Substitutions in a minibinder against a Streptomyces oxidoreductase

The target is an NAD(P)-dependent oxidoreductase from an unclassified Streptomyces.

Target sequence: MQPFFDVIGSRTWRLGERPEQTNIVKILGNHLIACAIQSLGEAVSLAEGAGVDSGQFVELLTSTLFPGAVYAGYGSMIAERRYQPAGFTTILGRKDLHLALDAATDHDTPLPIGQLLHAVFDQAIADGHGADDWAVIAEQQPRRPPTAKDRDRGIGQPG

Starting minibinder sequence: GTYYEAISFEDAIIETDEDGYATLYVDGEEVDVDLKLNEDDGDFDAVFYDENGELQEGTLAPMAPMRLSPNTLRADAFLFSERPLPQ

Structure prediction before any mutation:
């Protein structure tokens, strides 16, 4: 068993002395991830519409241009249409988006993509996806026809 | 008190039981920290001993966690914040 202070001490960035500085880094990190999810959803949708296999498309990009956990993890979830169990729920994602938009107002620093995502998260929750992983916002894009596995997961069923 | 902020780029595994208590593994080795899931934000309340042997509280917030199973998350990055304990 290794001490916790050894783990954090070797991997620490001092972000600031006030809690709001730590909180802003957290909500901006999650904002960037939400942007990545939305852009992945758009790209996968267009690739599928053009006849490109989405699993192969995601594997290509995350083996070359985007090897990090965000693109690989959420890309595979979107390609497989796998949104349960949630790593981070849509409800929590919308909460963090609201915090980012509030901070943007407080600092007179606009987040145009954040404004777009607000409507996307509202729709996902209205569609009953609040407890799904927030990658489920990708399902608002046109997708390949659902497979039997997708239907077993509740994907592609009428509202 | 002093606030710590941490970003870890390490393959970390968090295993959470039915009551929300969790175990952290880094590099396959268990870490000496008591974790409790806060379902309101998906973060973990952390209790640990500092390098002086004194009990501290904090928050461990996974960023971009990947759910491997109902009980298991993987995270390559997270924030840590320490809050001063009441006097």
């Amino acid at each position: 068993m290794q001490p916790f202070f050894d783990v954090i001490g070797s991997r620490t960035w001092r972000l600031g002395e006030r809690p709001e500085q730590t909180n802003i880094v957290k909500i901006l990190g999650n904002h960037l991830i939400a942007c990545a999810i939305q852009s992945l959803g758009e790209a996968v949708s267009l690739a599928e519409g053009a006849g490109v296999d989405s699993g192969q498309f995601v594997e290509l990009l995350t083996s070359t241009l985007f090897p990090g956990a965000v693109y690989a993890g959420y890309g595979s979830m979107i390609a497989e249409r796998r949104y349960q169990p949630a790593g981070f729920t849509t409800i929590l994602g919308r909460k963090d988006l609201h915090l980012a938009l509030d901070a943007a107002t407080d600092h007179d620093t606009p987040l145009p993509i954040g404004q777009l995502l607000h409507a996307v998260f509202d729709q996902a929750i209205a569609d009953g996806h609040g407890a799904d992983d927030w990658a489920v916002i990708a399902e608002q894009q046109p997708r390949r026809p659902p497979t039997a596995k997708d239907r077993d997961r509740g994907i592609g069923q009428p509202g | 008190g002093t606030y710590y902020e941490a970003i870890s780029f390490e393959d970390a595994i968090i295993e959470t039981d039915e009551d929300g208590y969790a175990t952290l593994y880094v590099d396959g080795e268990e870490v000496d920290v008591d974790l409790k899931l806060n379902e309101d934000d998906g973060d973990f309340d952390a209790v640990f001993y500092d390098e002086n042997g004194e009990l501290q509280e904090g928050t461990l917030a996974p960023m971009a966690p990947m759910r491997l199973s109902p009980n298991t998350l993987r995270a390559d990055a997270f924030l840590f914040s320490e809050r001063p304990l009441p006097q």

All structures and binding effects described here are predicted by computation, and none has been measured.

1. Predicted binding by the I7T/S8Y/M63F mutant surpasses that of the starting design. In the binder's first strand, Ile7 and Ser8 only graze the target, whereas Thr7 hydrogen-bonds to the backbone of target Ile8, and Tyr8 pairs its backbone with target Arg11 while lying against Arg11 and Trp13. In strand 6, Phe63 keeps methionine's contact with target Gly29 and also reaches Lys26 and Ile33 along the same helix. Strand pairing and fuller coverage of the helix may both help, but their contributions cannot be separated. This mutant becomes the parent, the design on which further substitutions are made.

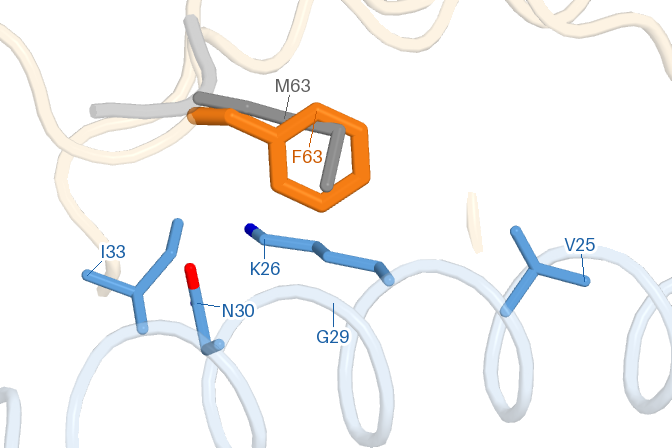
M63F beside target Val25, Lys26, Gly29, Asn30 and Ile33, with the old side chain gray, the new one orange and target residues blue. The close-ups each come from a single predicted structure, whose polar contacts are dashed; the description keeps to bonds found in a majority of the models.

2. The Y8E mutant is predicted to lose a great deal of affinity. The parent's Tyr8 rests on target Arg11 and Trp13, but the mutant cannot be placed reliably on the target, so its contacts are unknown. Although glutamate might seem a natural partner for arginine, it is less suited to a strand, and its charge may be costly beside tryptophan. Tyr8 stays.

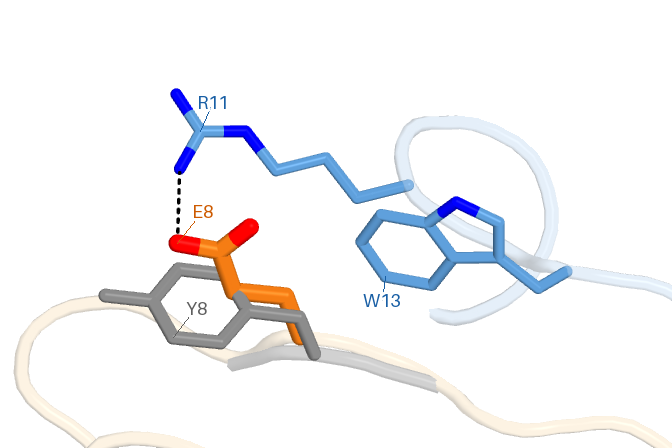
Y8E with target Arg11 and Trp13.

3. The V33W substitution reduces predicted affinity for the target. Val33, in a binder loop, touches target Phe4, while tryptophan meets Phe5 instead. Binder Leu24 also loses its contact with Phe4, and binder Val26 its hydrogen bond to target Gln2. The large indole probably unsettles its neighbors, and the parent is retained.

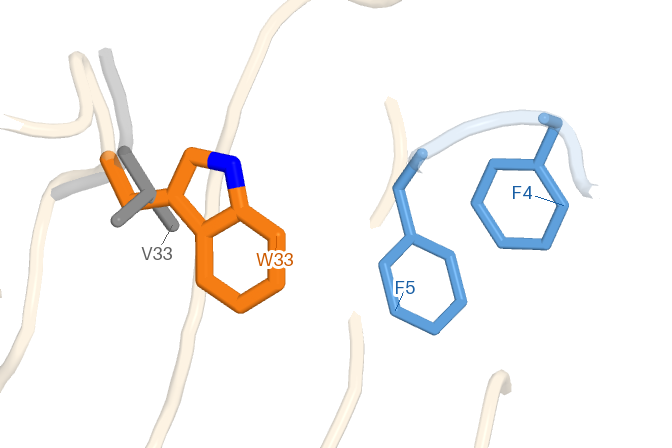
V33W with target Phe4 and Phe5.

4. Y8F is predicted to be neutral for binding relative to the parent. Phenylalanine preserves the backbone hydrogen bond to target Arg11, although the packing against Arg11 and Trp13 is lost. Neither that packing nor the tyrosine hydroxyl therefore seems essential. With no clear gain, the substitution is not carried forward.

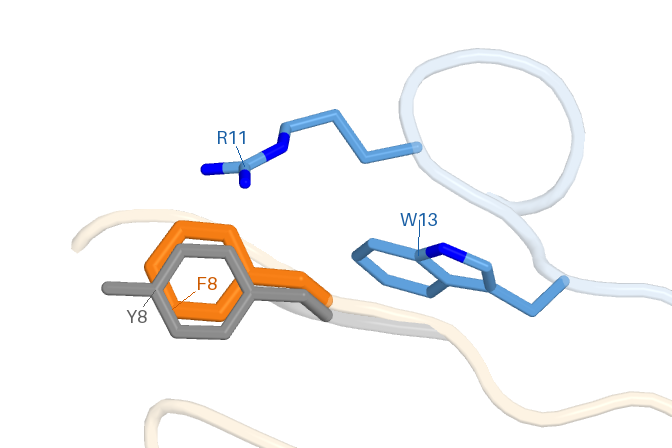
Y8F with target Arg11 and Trp13.

5. The computed effect of Y3R on binding, judged against the parent, is a reduction. Tyr3, in the binder's first strand, lies against target Arg14 and Glu17. Arginine gives up this packing and brings a positive charge close to Arg14. Lost contact and repulsion could both contribute, and Tyr3 is kept.

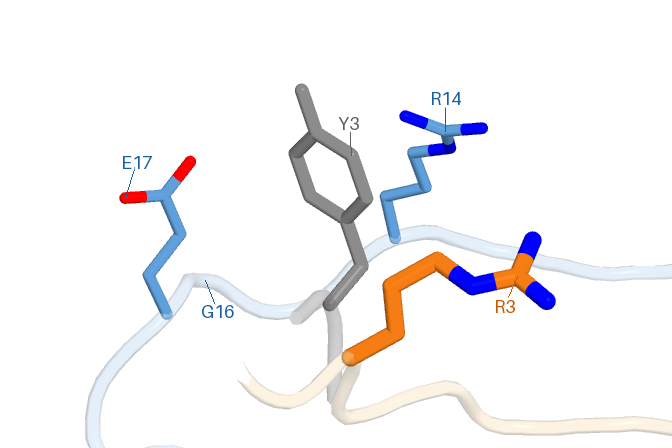
Y3R with target Arg14, Gly16 and Glu17.

6. F80W is expected to render the binder far less potent than the parent. Phe80, in binder strand 8, sits against the hydrophobic target residues Phe4 and Ile8. Modelling gives no dependable arrangement for the tryptophan complex. One plausible reading is that the larger ring system does not fit, even though it is also aromatic. Phe80 remains.

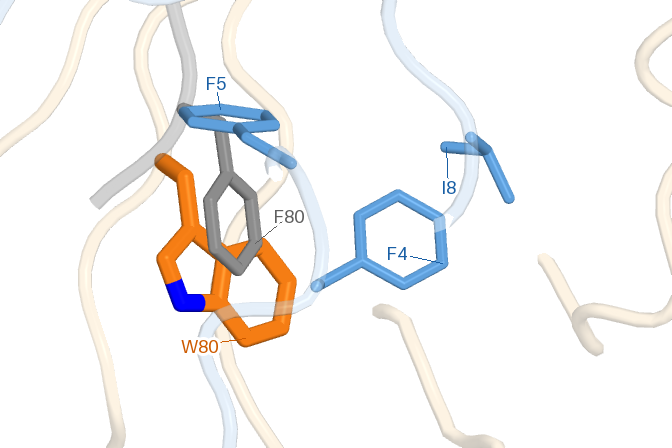
F80W with target Phe4, Phe5 and Ile8.

7. Predicted binding by the V26L mutant trails that of the parent. The backbone of binder loop residue Val26 hydrogen-bonds to target Gln2, whereas leucine leans on target Val7. Binder Val31 meanwhile loses its own contact with Val7, and binder Glu29 its backbone bond to Gln2. The longer side chain appears to win its contact at the expense of the rest of the loop, and it is rejected.

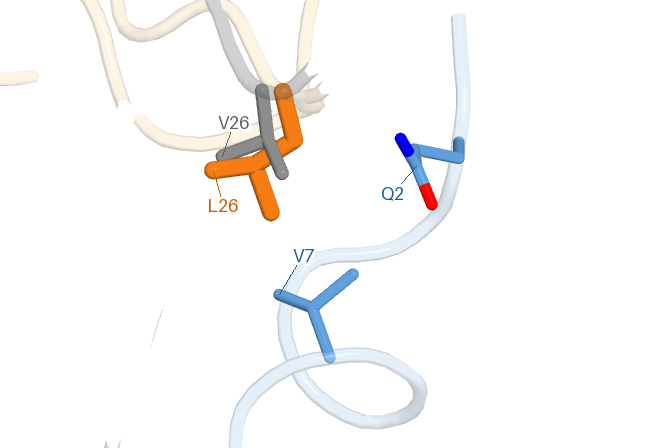
V26L with target Gln2 and Val7.

8. The F9L mutant loses affinity in the prediction. Phe9, in the binder's first strand, spans target Val7 and Ile8, but leucine reaches only Val7. Hydrophobic character alone seems insufficient here, perhaps because the broad ring covers more of this nonpolar loop. The parent keeps Phe9.

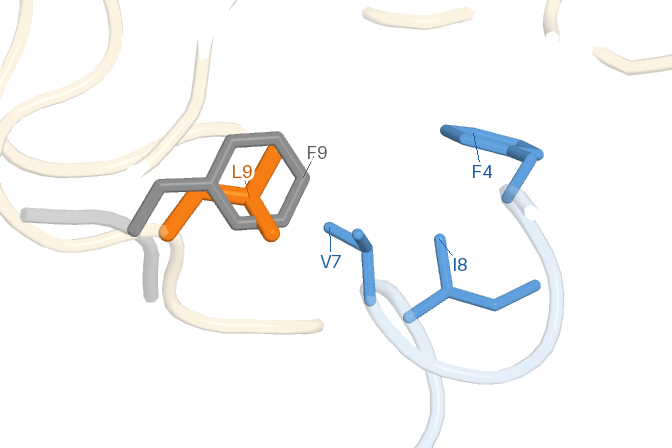
F9L with target Phe4, Val7 and Ile8.

9. The P65T substitution is neutral with respect to predicted affinity. Pro65, in a binder loop, rests on target Gly87 and Phe88. Threonine leaves Phe88 but stays on Gly87 and hydrogen-bonds to its backbone. Other contacts disappear, including the backbone bond between binder Tyr8 and target Arg11, so gains and losses may roughly cancel. The parent is unchanged.

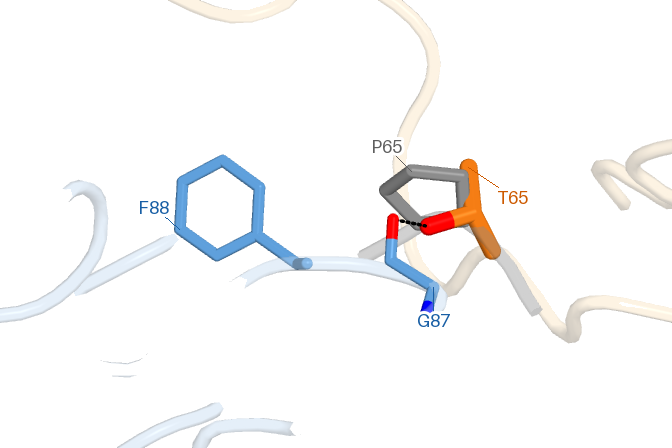
P65T with target Gly87 and Phe88.

10. A61V is predicted to benefit binding relative to the parent. At this position in binder strand 6, both alanine and valine touch target Lys26, so the contacts do not explain the gain. Valine may cover the hydrocarbon part of the lysine more fully, or its branched side chain may steady the strand. The mutant becomes the new parent.

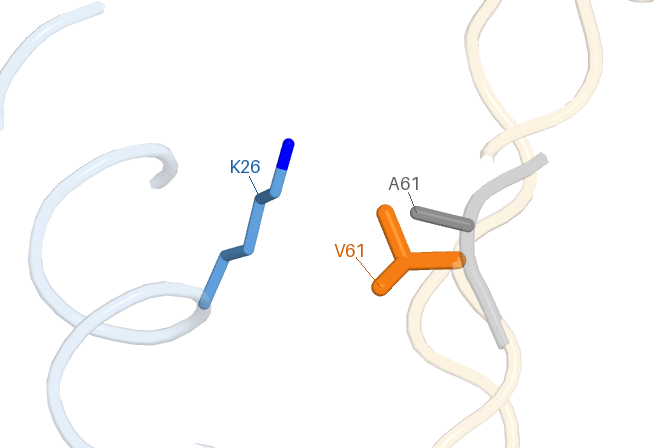
A61V with target Lys26.

11. The modelled effect of E29D on binding is neutral. Both acids make only glancing contact with target Gln2 from a binder loop, so shortening the side chain probably changes little there. Contacts of binder Ala6 with target Leu15 and of binder Leu85 with target Thr22 lapse without evident cost. Glu29 is retained.

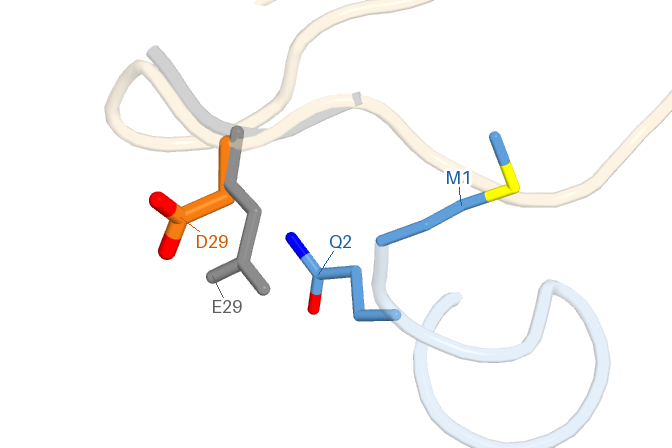
E29D with target Met1 and Gln2.

12. D41R is expected to leave the binder about as potent as the parent. Asp41, in a binder loop, lies just within reach of target Lys26, Phe88, Leu92 and Lys95. Arginine places a like charge near Lys26, and the lack of a penalty suggests that this position does not need to be negative. The substitution is not adopted.

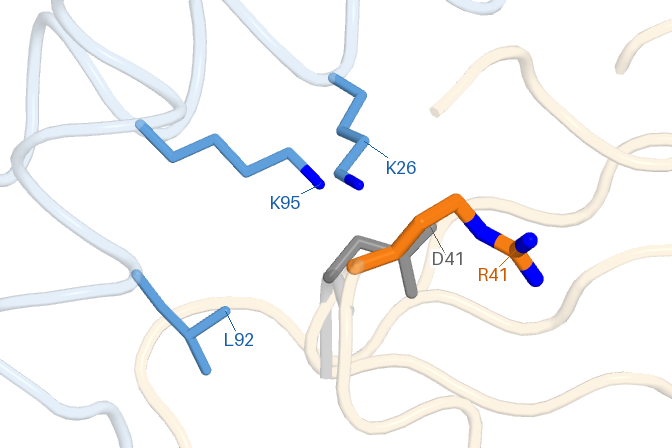
D41R with target Lys26, Leu92 and Lys95.

13. Predicted binding by the D41L mutant falls behind that of the parent. Leucine only brushes target Leu92 and Lys95, making no substantial hydrophobic contact. Elsewhere, binder Glu5 gains a salt bridge to target Arg14, but binder Thr7 lets go of target Ile8, and binder Phe9 of target Val7. Since aspartate and arginine are both tolerated, the loop may prefer a water-compatible side chain of either charge. Asp41 stays.

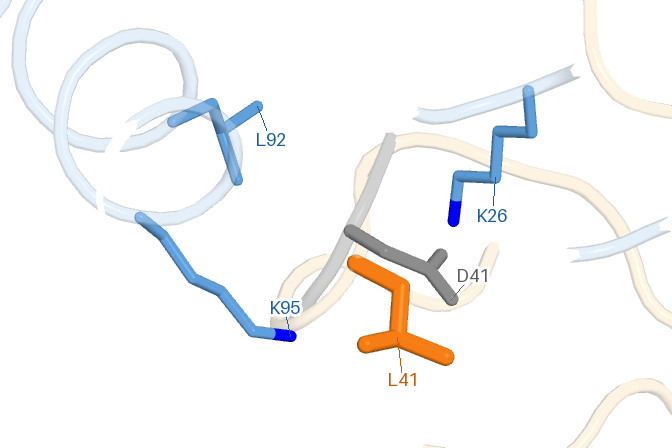
D41L with target Lys26, Leu92 and Lys95.

14. The Y8L mutant keeps its predicted affinity. Leucine retains the backbone bond to target Arg11 and the contact with Trp13. It no longer lies against Arg11, which gains a salt bridge with binder Glu10. Tyrosine, phenylalanine and leucine thus perform alike where glutamate does poorly, suggesting that a bulky, uncharged residue suited to a strand matters more than a ring. The parent keeps Tyr8.

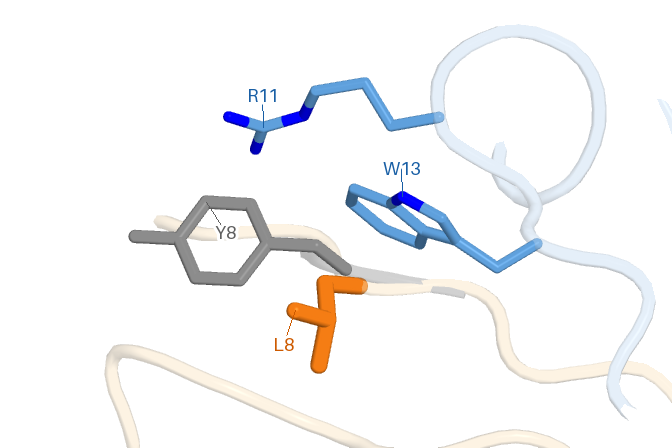
Y8L with target Arg11 and Trp13.

15. The L85E substitution greatly enhances predicted affinity. Leu85, in a loop near the binder's C terminus, touches target Thr22. Glutamate instead forms a salt bridge with target Arg14, despite the like charge of target Glu17 nearby. The interface also adjusts: binder Phe9, Ala64 and Phe78 gain contacts with target Ser10, Val70 and Trp13, respectively, while binder Tyr3 leaves target Glu17 and binder Thr7 leaves target Ile8. The benefit probably reflects the charge pair together with this repacking. The mutant becomes the parent.

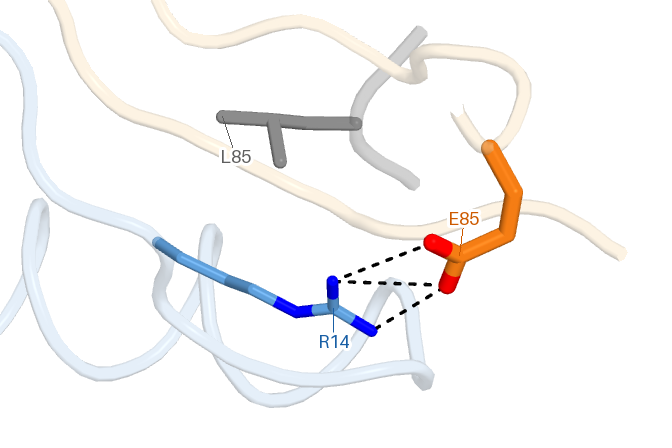
L85E with target Arg14, the old binder superimposed on the new pose.

16. D43N is predicted to be neutral for binding relative to the parent. Asp43, in binder strand 5, forms a salt bridge with target Lys26, which asparagine scarcely contacts. The bridge that binder Asp41 makes to the same lysine in this parent also disappears. These charge pairs seem to add little, possibly because their attraction is offset by the cost of shedding water. Asp43 is retained.

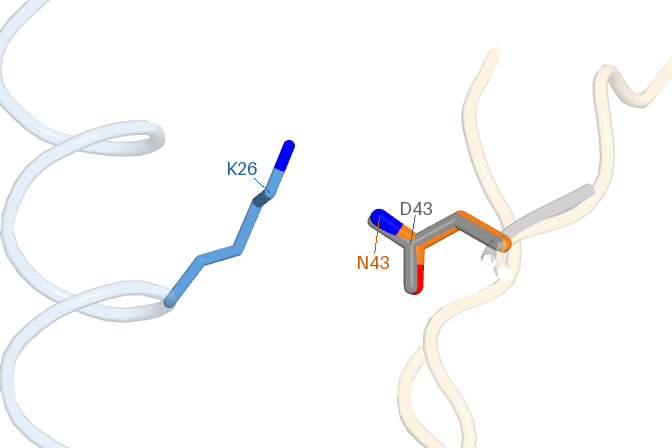
D43N with target Lys26.

The best design overall is I7T/S8Y/A61V/M63F/L85E, which is predicted to bind far better than the starting minibinder.

Final sequence: GTYYEATYFEDAIIETDEDGYATLYVDGEEVDVDLKLNEDDGDFDAVFYDENGELQEGTLVPFAPMRLSPNTLRADAFLFSERPEPQ

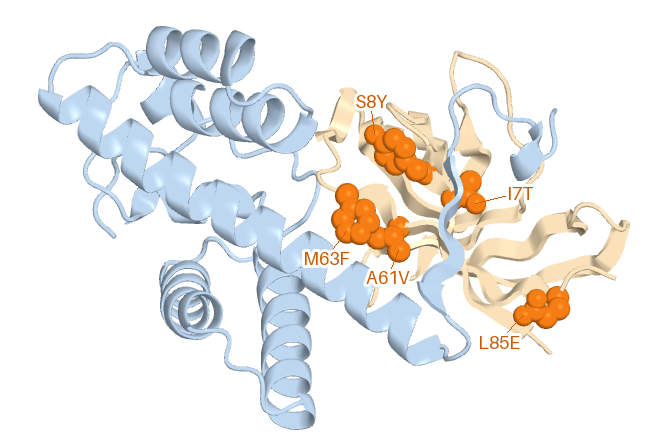
The final complex, with the target pale blue, the binder pale orange and side chains that differ from the start shown as orange spheres.

Against this target, the predictions favor a binder whose first strand pairs with the target strand from Arg11 to Gly16, through the backbones of binder Tyr4, Ala6 and Tyr8. Along that binder strand they favor tyrosine over arginine at position 3, a bulky uncharged residue at 8, and phenylalanine over leucine at 9. Glutamate at binder position 85, paired with target Arg14, gives the largest predicted gain of any single substitution.

Against the target's helices, the predictions favor hydrophobic side chains of suitable size. Binder Val61 covers target Lys26, and binder Phe63, whose effect is not tested alone, extends from Lys26 to Ile33. Binder Phe80 ends up against target Leu15, Thr22, Val25 and Lys26, while its earlier partner Phe4 is covered by binder Val31, Phe48 and Leu79. Binder positions 29, 43 and 65 tolerate the substitutions tried. The changes to avoid, according to the predictions, are tryptophan at binder position 33 or 80, leucine at 26 or 41, glutamate at 8, and a positive charge facing target Arg14.